Q: Which surface of the target does this nanobody cover? The target is a Rieske-like [2Fe-2S] domain-containing protein from Trebouxiaceae.

Target sequence: MLYKSGDSYFCSAPNSTAYQFPLSDARVHLRGGKPAIEVPFDGTVYDLQSGKVLEWCPKNNPLRFVLGSLKAKATQEDLQVFPAEVEDGAILVKFG

Starting nanobody: EVQLVESGGGLVQAGGSLRLSCVASGITLSRYGLAWYRQPPGNERDWVATIPLDRTIEADSVKGRFTVSRDNAKNTLYLQMNSLEPEDTATYYCWDNKYNIWGQGTLVTVSS

Here is the predicted structure of the unmutated complex.
């Protein structure tokens, strides 16, 4: 999954880690000046540079209260991210 | 006008079946998750089931009896309720996770 924030590009696995939700509809925003992505379904937030979980299934609406409760004892799982950069007008992603 | 409208409620005998509909207008039904809730008389609103995109997650109290589905062409969420029990008597609501809105509810009464 490819994202743009400002002049920077970011790449991640295509699905979230809590409920395996497609990240194609996810929103990129700044959190403390750093790019982050929020999972639309369960509200989990990852840091886009590292993939680290910033918020795990927060209970911030009626549905997410249930989703967070079901994951309260689950091990938090970071998002897999890949380096991405612009070179000669193309976006290059390093998988390995 | 953005709204969700539930329908299909009514009186049904125990052991019977009923299919509820939730039609969205002014919006497309959310890709961010949809849910059914119910509020029994004199009680709080309880979660029944949710559908993230193409699979269902259900509350234990209704597992194996209720099925959630969606028809994107009709902009409609469905709840198929089978093997109904008097304890399933409630007002049923749909919830859209993107717009943070409830429907107005449809009453299901299950008689002995």
């Amino acid at each position: 999954m490819l994202y743009k924030s400002g002049d920077s590009y970011f790449c991640s696995a295509p699905n979230s880690t809590a409920y395996q939700f497609p990240l194609s509809d996810a929103r990129v925003h700044l959190r403390g000046g750093k790019p982050a992505i929020e999972v639309p379904f369960d509200g989990t937030v990852y840091d886009l540079q590292s993939g680290k979980v910033l918020e795990w299934c927060p209970k911030n609406n009626p549905l997410r209260f249930v989703l967070g409760s079901l994951k309260a004892k689950a091990t938090q799982e970071d998002l897999q991210v890949f380096p991405a950069e612009v070179e000669d007008g193309a976006i290059l992603v390093k998988f390995g | 006008e953005v709204q969700l409208v539930e329908s299909g409620g009514g009186l049904v005998q125990a052991g019977g079946s009923l299919r509820l509909s939730c039609v969205a207008s002014g919006i497309t039904l959310s890709r961010y998750g949809l849910a059914w809730y119910r509020q029994p008389p004199g009680n709080e609103r309880d979660w029944v089931a949710t559908i993230p995109l193409d699979r269902t997650i259900e509350a234990d109290s209704v597992k194996g009896r209720f099925t959630v589905s969606r028809d994107n062409a009709k902009n409609t969420l469905y709840l198929q309720m089978n093997s109904l029990e008097p304890e399933d008597t409630a007002t049923y609501y749909c919830w859209d996770n993107k717009y943070n809105i409830w429907g107005q509810g449809t009453l299901v009464t299950v008689s002995s």

A: It covers a largely hydrophobic patch: target loop residues around Y19 to D25, P40, F41 and N61, plus a helical stretch starting at P62. Numbering is sequential along each chain, without an antibody scheme. All structures and binding effects here are predicted, and none is measured.

Q: What does N97F do in the binder's CDR3 loop?

A: It is far inferior by the score. N97 hydrogen-bonds to target N61 and the backbone of P40 and F41, and rests against L63. Phenylalanine cannot make those bonds, which may be why no reliable pose emerges.

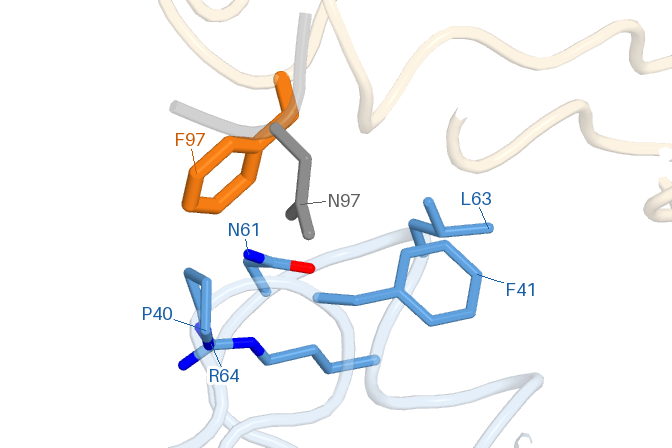
N97F near target P40, F41 and N61, with the old side chain gray, the new one orange and target residues blue. These views use one predicted model apiece and draw its polar contacts as dashes; the text follows the consensus of the predictions, so the two can differ.

Q: And N97Q+N100S, both in CDR3?

A: The pair scores as inferior to the start. Glutamine keeps both backbone bonds, but neither new residue hydrogen-bonds to target N61, a plausible cost that cannot be assigned to either replacement alone.

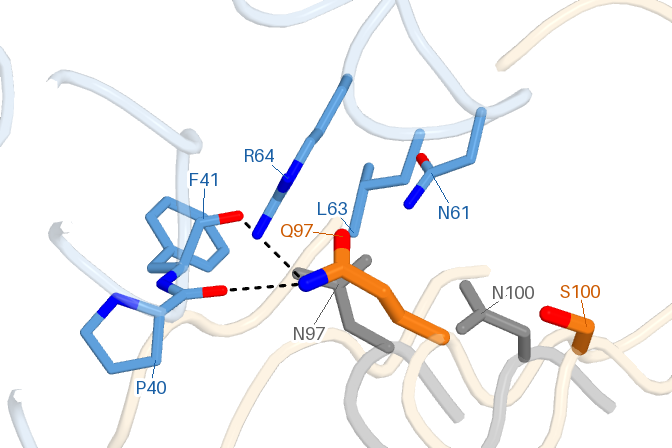
N97Q+N100S near target P40, F41 and N61.

Q: How does L53Y fare in CDR2?

A: By the score, it is inferior. Tyrosine keeps leucine's contact with target P22, adds F21 and hydrogen-bonds to D25. However, binder N97 and N100 lose their respective bonds to target F41 and N61, perhaps outweighing the gain.

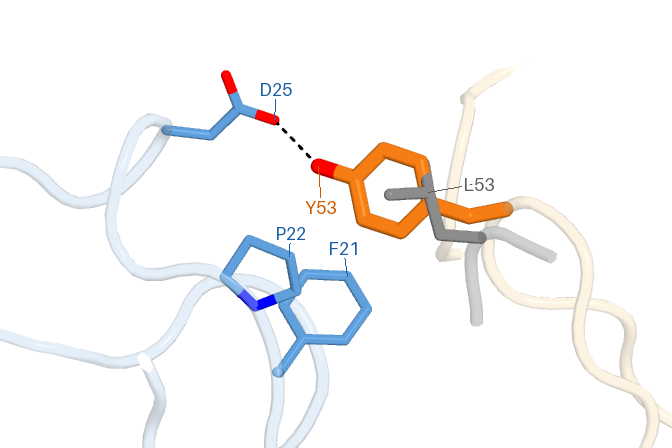
L53Y beside target F21, P22 and D25.

Q: What about T50I, also in CDR2?

A: This variant is far inferior by the score. Threonine touches target L63, while isoleucine also reaches F41, V66 and L67. The extra bulk may shift the binder, since its R55 and N97 lose backbone bonds to target Y19 and F41.

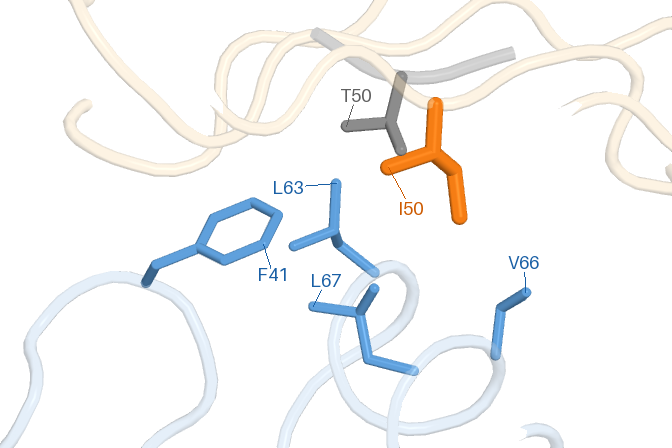
T50I among target F41, L63, V66 and L67.

Q: What happens with W95F in CDR3?

A: The score is essentially level, so the start remains the current lead. Phenylalanine still lies against target P62 and L63, apparently enough to tolerate losing the N61 contact and a bond from binder Y37 to the L63 backbone.

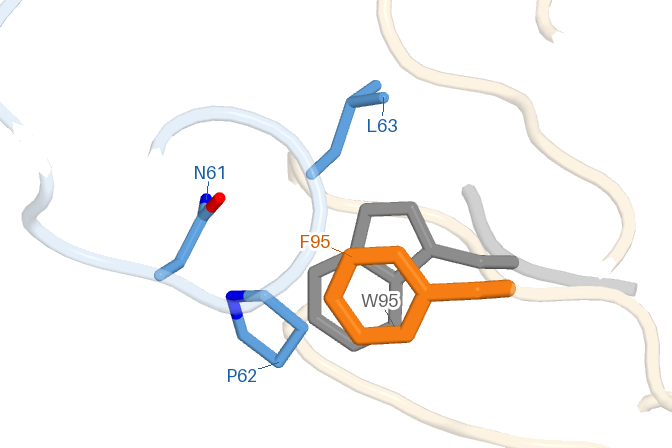
W95F beside target N61, P62 and L63.

Q: And P52M+N97F, spanning CDR2 and CDR3?

A: It comes out far inferior by the score, with no dependable pose. Binder P52 originally touches target F21 and F41, but N97F alone fares similarly, so methionine's effect is unknown.

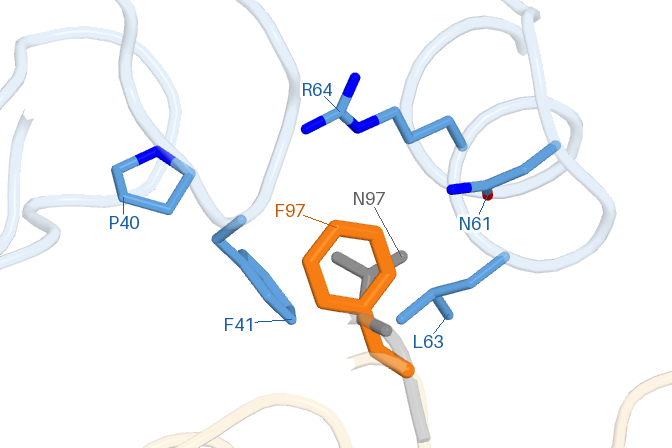
N97F near target P40, F41 and N61.

Q: What does R31K+P52W do across CDR1 and CDR2?

A: It is superior by the score and becomes the current lead. Tryptophan keeps proline's contact with target F41 and trades F21 for Y19, also bonding to that residue's backbone. Lysine only grazes target F21 and D25, giving up arginine's salt bridge to D25. The large ring may compensate, though this pair does not separate the effects.

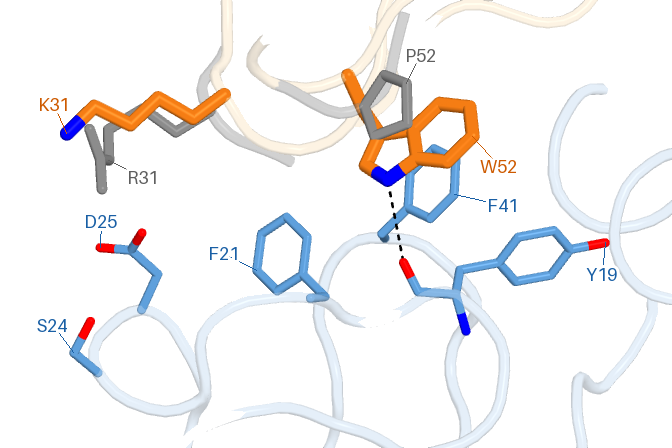
R31K+P52W with target Y19, F21, D25 and F41.

Q: On that lead, how does N97L fare?

A: The score marks it as far inferior. Leucine touches target F41 but loses asparagine's bonds to F41 and N61, and binder N100 loses its N61 bond too. The side chains are similar in size, which points to polarity as the missing property.

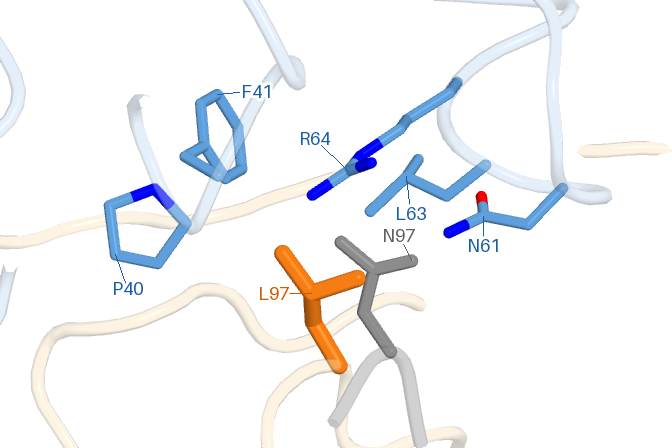
N97L near target F41, N61 and L63.

Q: What about R55K+I57T in CDR2?

A: This pair is far inferior by the score and has no convincing pose. In the lead, R55 bonds to the target's Y19 backbone and lies along Q20, while I57 skims target L67 and L70. Keeping the positive charge does not suffice in this pair.

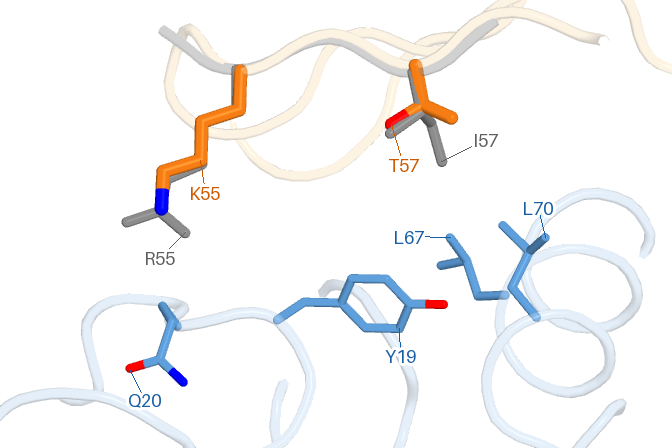
R55K+I57T laid onto the earlier design's pose, near target Y19, Q20, L67 and L70.

Q: And W52A?

A: Alanine is inferior by the score. It touches target F21 and F41 but loses both the packing and the backbone bond at Y19. This single replacement supports a contribution from tryptophan itself.

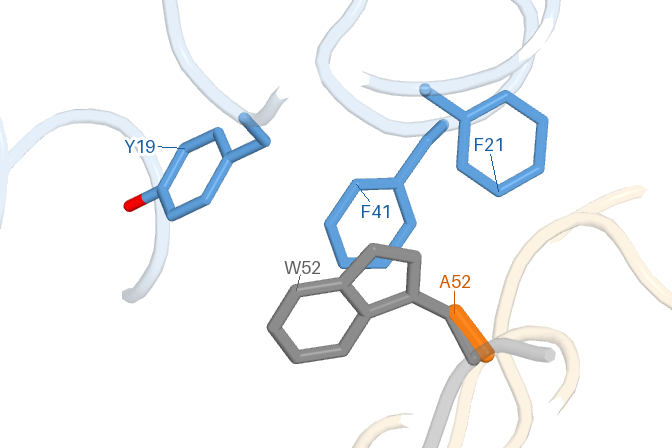
W52A beside target Y19, F21 and F41.

Q: What does R55M do?

A: It scores as far inferior, and its placement is uncertain. Methionine is long but lacks arginine's charge and hydrogen-bond donors, suggesting that the target's Y19 and Q20 region needs more than a greasy chain.

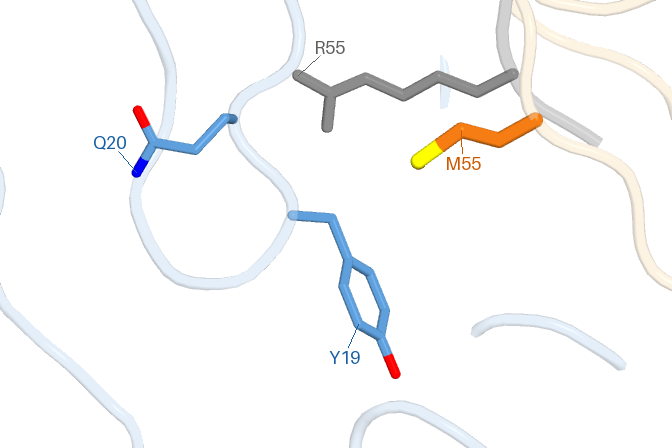
R55M near target Y19 and Q20.

Q: How about T50L+W52L?

A: By the score, the variant is far inferior. Binder position 50 exchanges target F41 and L63 for V66. L52 touches target F21, F41 and L67 but loses Y19, and binder N100 loses its bond to N61. The new hydrophobic contacts seem a poor substitute.

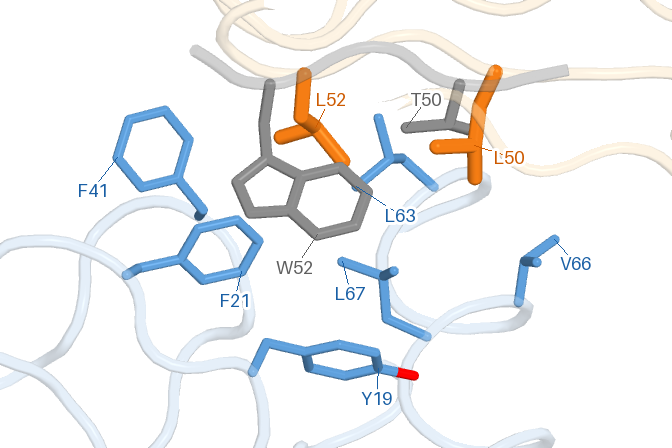
T50L+W52L among target Y19, F41, L63 and V66.

Q: And W95I?

A: Isoleucine is far inferior by the score, yielding no trustworthy pose. Tryptophan covers target N61, P62 and L63. Given the earlier tolerance of phenylalanine, this spot probably favors a flat aromatic face over a branched chain.

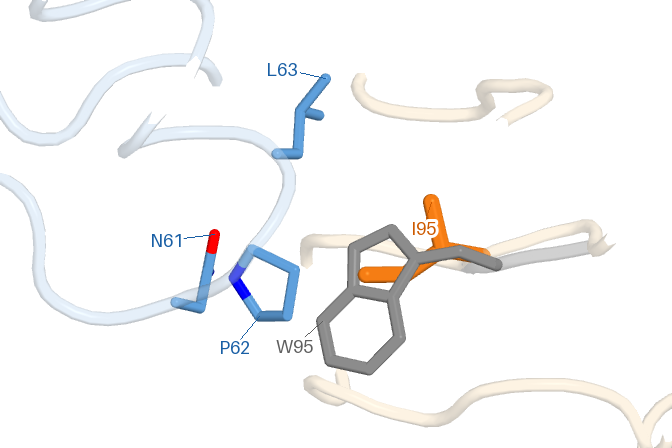
W95I near target N61, P62 and L63.

Q: What does L53Y do on the current lead?

A: Here it is superior by the score and is carried forward. Tyrosine again adds target F21 and a D25 hydrogen bond to the P22 contact, this time without losses in CDR3. The same replacement was inferior before R31K+P52W, so its value appears to depend on the surrounding residues.

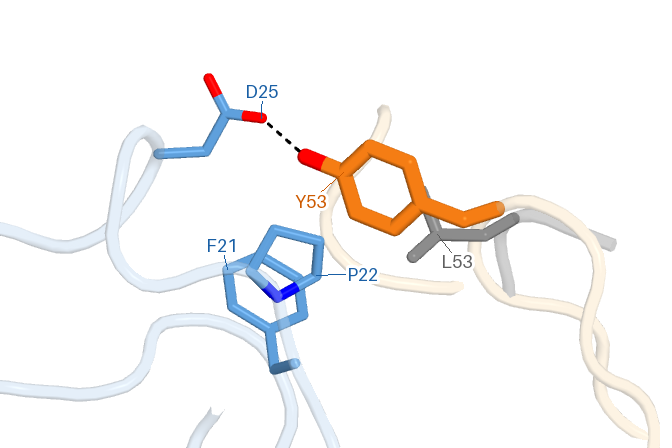
L53Y beside target F21, P22 and D25.

Q: How does T50Y+I57L fare?

A: It is far inferior to the new lead by the score, with no reliable pose. T50 sits against target F41 and L63, where tyrosine may be too large, while I57 only brushes the target helix. Neither replacement is isolated here.

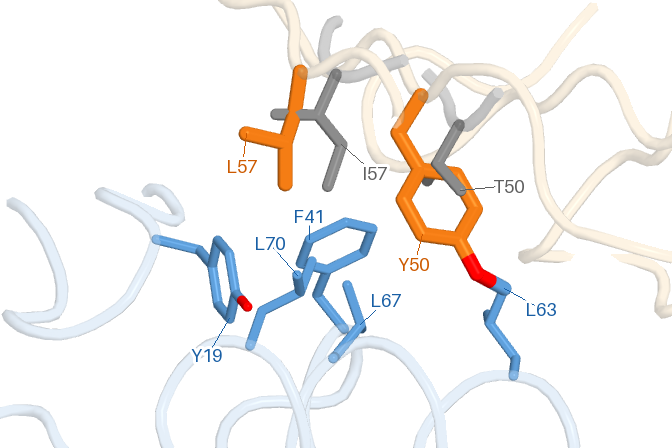
T50Y+I57L near target F41, L63, L67 and L70.

Q: What about G33E+N97H, in CDR1 and CDR3?

A: The score rates it far inferior, and the pose is unresolved. Binder G33 lightly touches target F41 and L63, so glutamate may force charge against hydrophobic groups. Histidine may also disrupt asparagine's bonds to target F41 and N61.

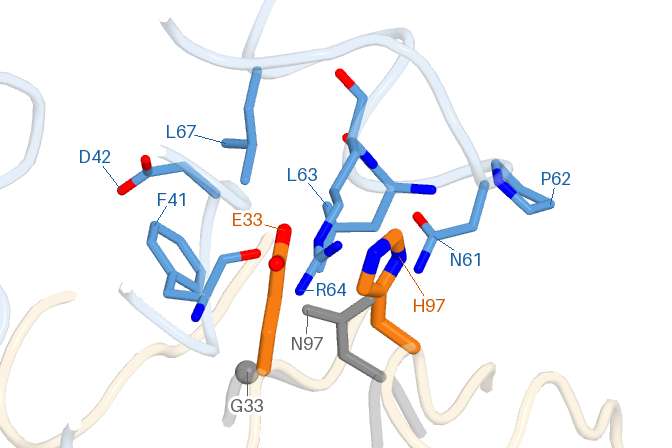
G33E+N97H laid onto the earlier design's pose, near target F41, N61 and L63.

Q: And I57L+N97S?

A: That variant is inferior by the score. Leucine settles against target L70, but serine makes no lasting contact, probably being too short to bridge target F41 and N61 as asparagine does.

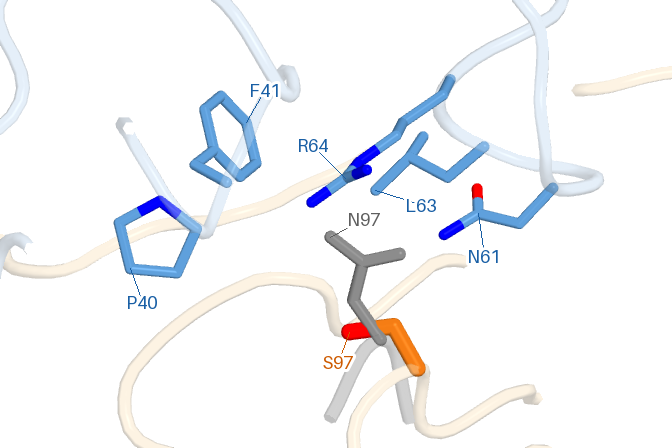
N97S near target F41, N61 and L63.

Q: Which design is best overall?

A: The one carrying R31K+P52W+L53Y. It is far superior to the start by the score, and its interface is predicted with confidence.

Final sequence: EVQLVESGGGLVQAGGSLRLSCVASGITLSKYGLAWYRQPPGNERDWVATIWYDRTIEADSVKGRFTVSRDNAKNTLYLQMNSLEPEDTATYYCWDNKYNIWGQGTLVTVSS

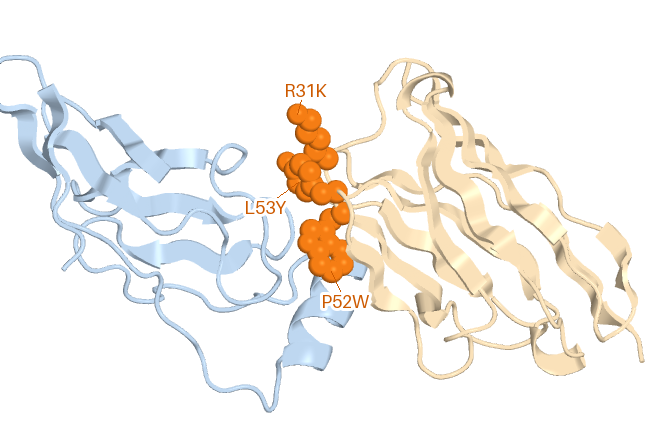
The final complex, with the target pale blue, the binder pale orange and the side chains changed by R31K+P52W+L53Y as orange spheres.

Q: What does this target want from a binder?

A: The predictions favor CDR2 aromatics that can also hydrogen-bond: W52 against target Y19 and F41 and, once K31 and W52 are present, Y53 against target F21, P22 and D25. They favor arginine at binder position 55, beside target Q20, and a small threonine at 50, against target F41 and L63.

In CDR3, they favor N97 bridging the target's F41 backbone and N61, with binder N100 also bonding to N61. Every variant replacing N97 is inferior by the score. An aromatic at binder position 95 covers target P62 and L63. Framework Y37 and W102 meet target P62, and W47 meets V66, though no variant tests those three.

The predictions disfavor extra bulk at binder position 50, removing the ring at 52 or 95, and hydrophobic replacements at 55 or 97. Added packing tends not to pay when it displaces existing hydrogen bonds to the target's loops.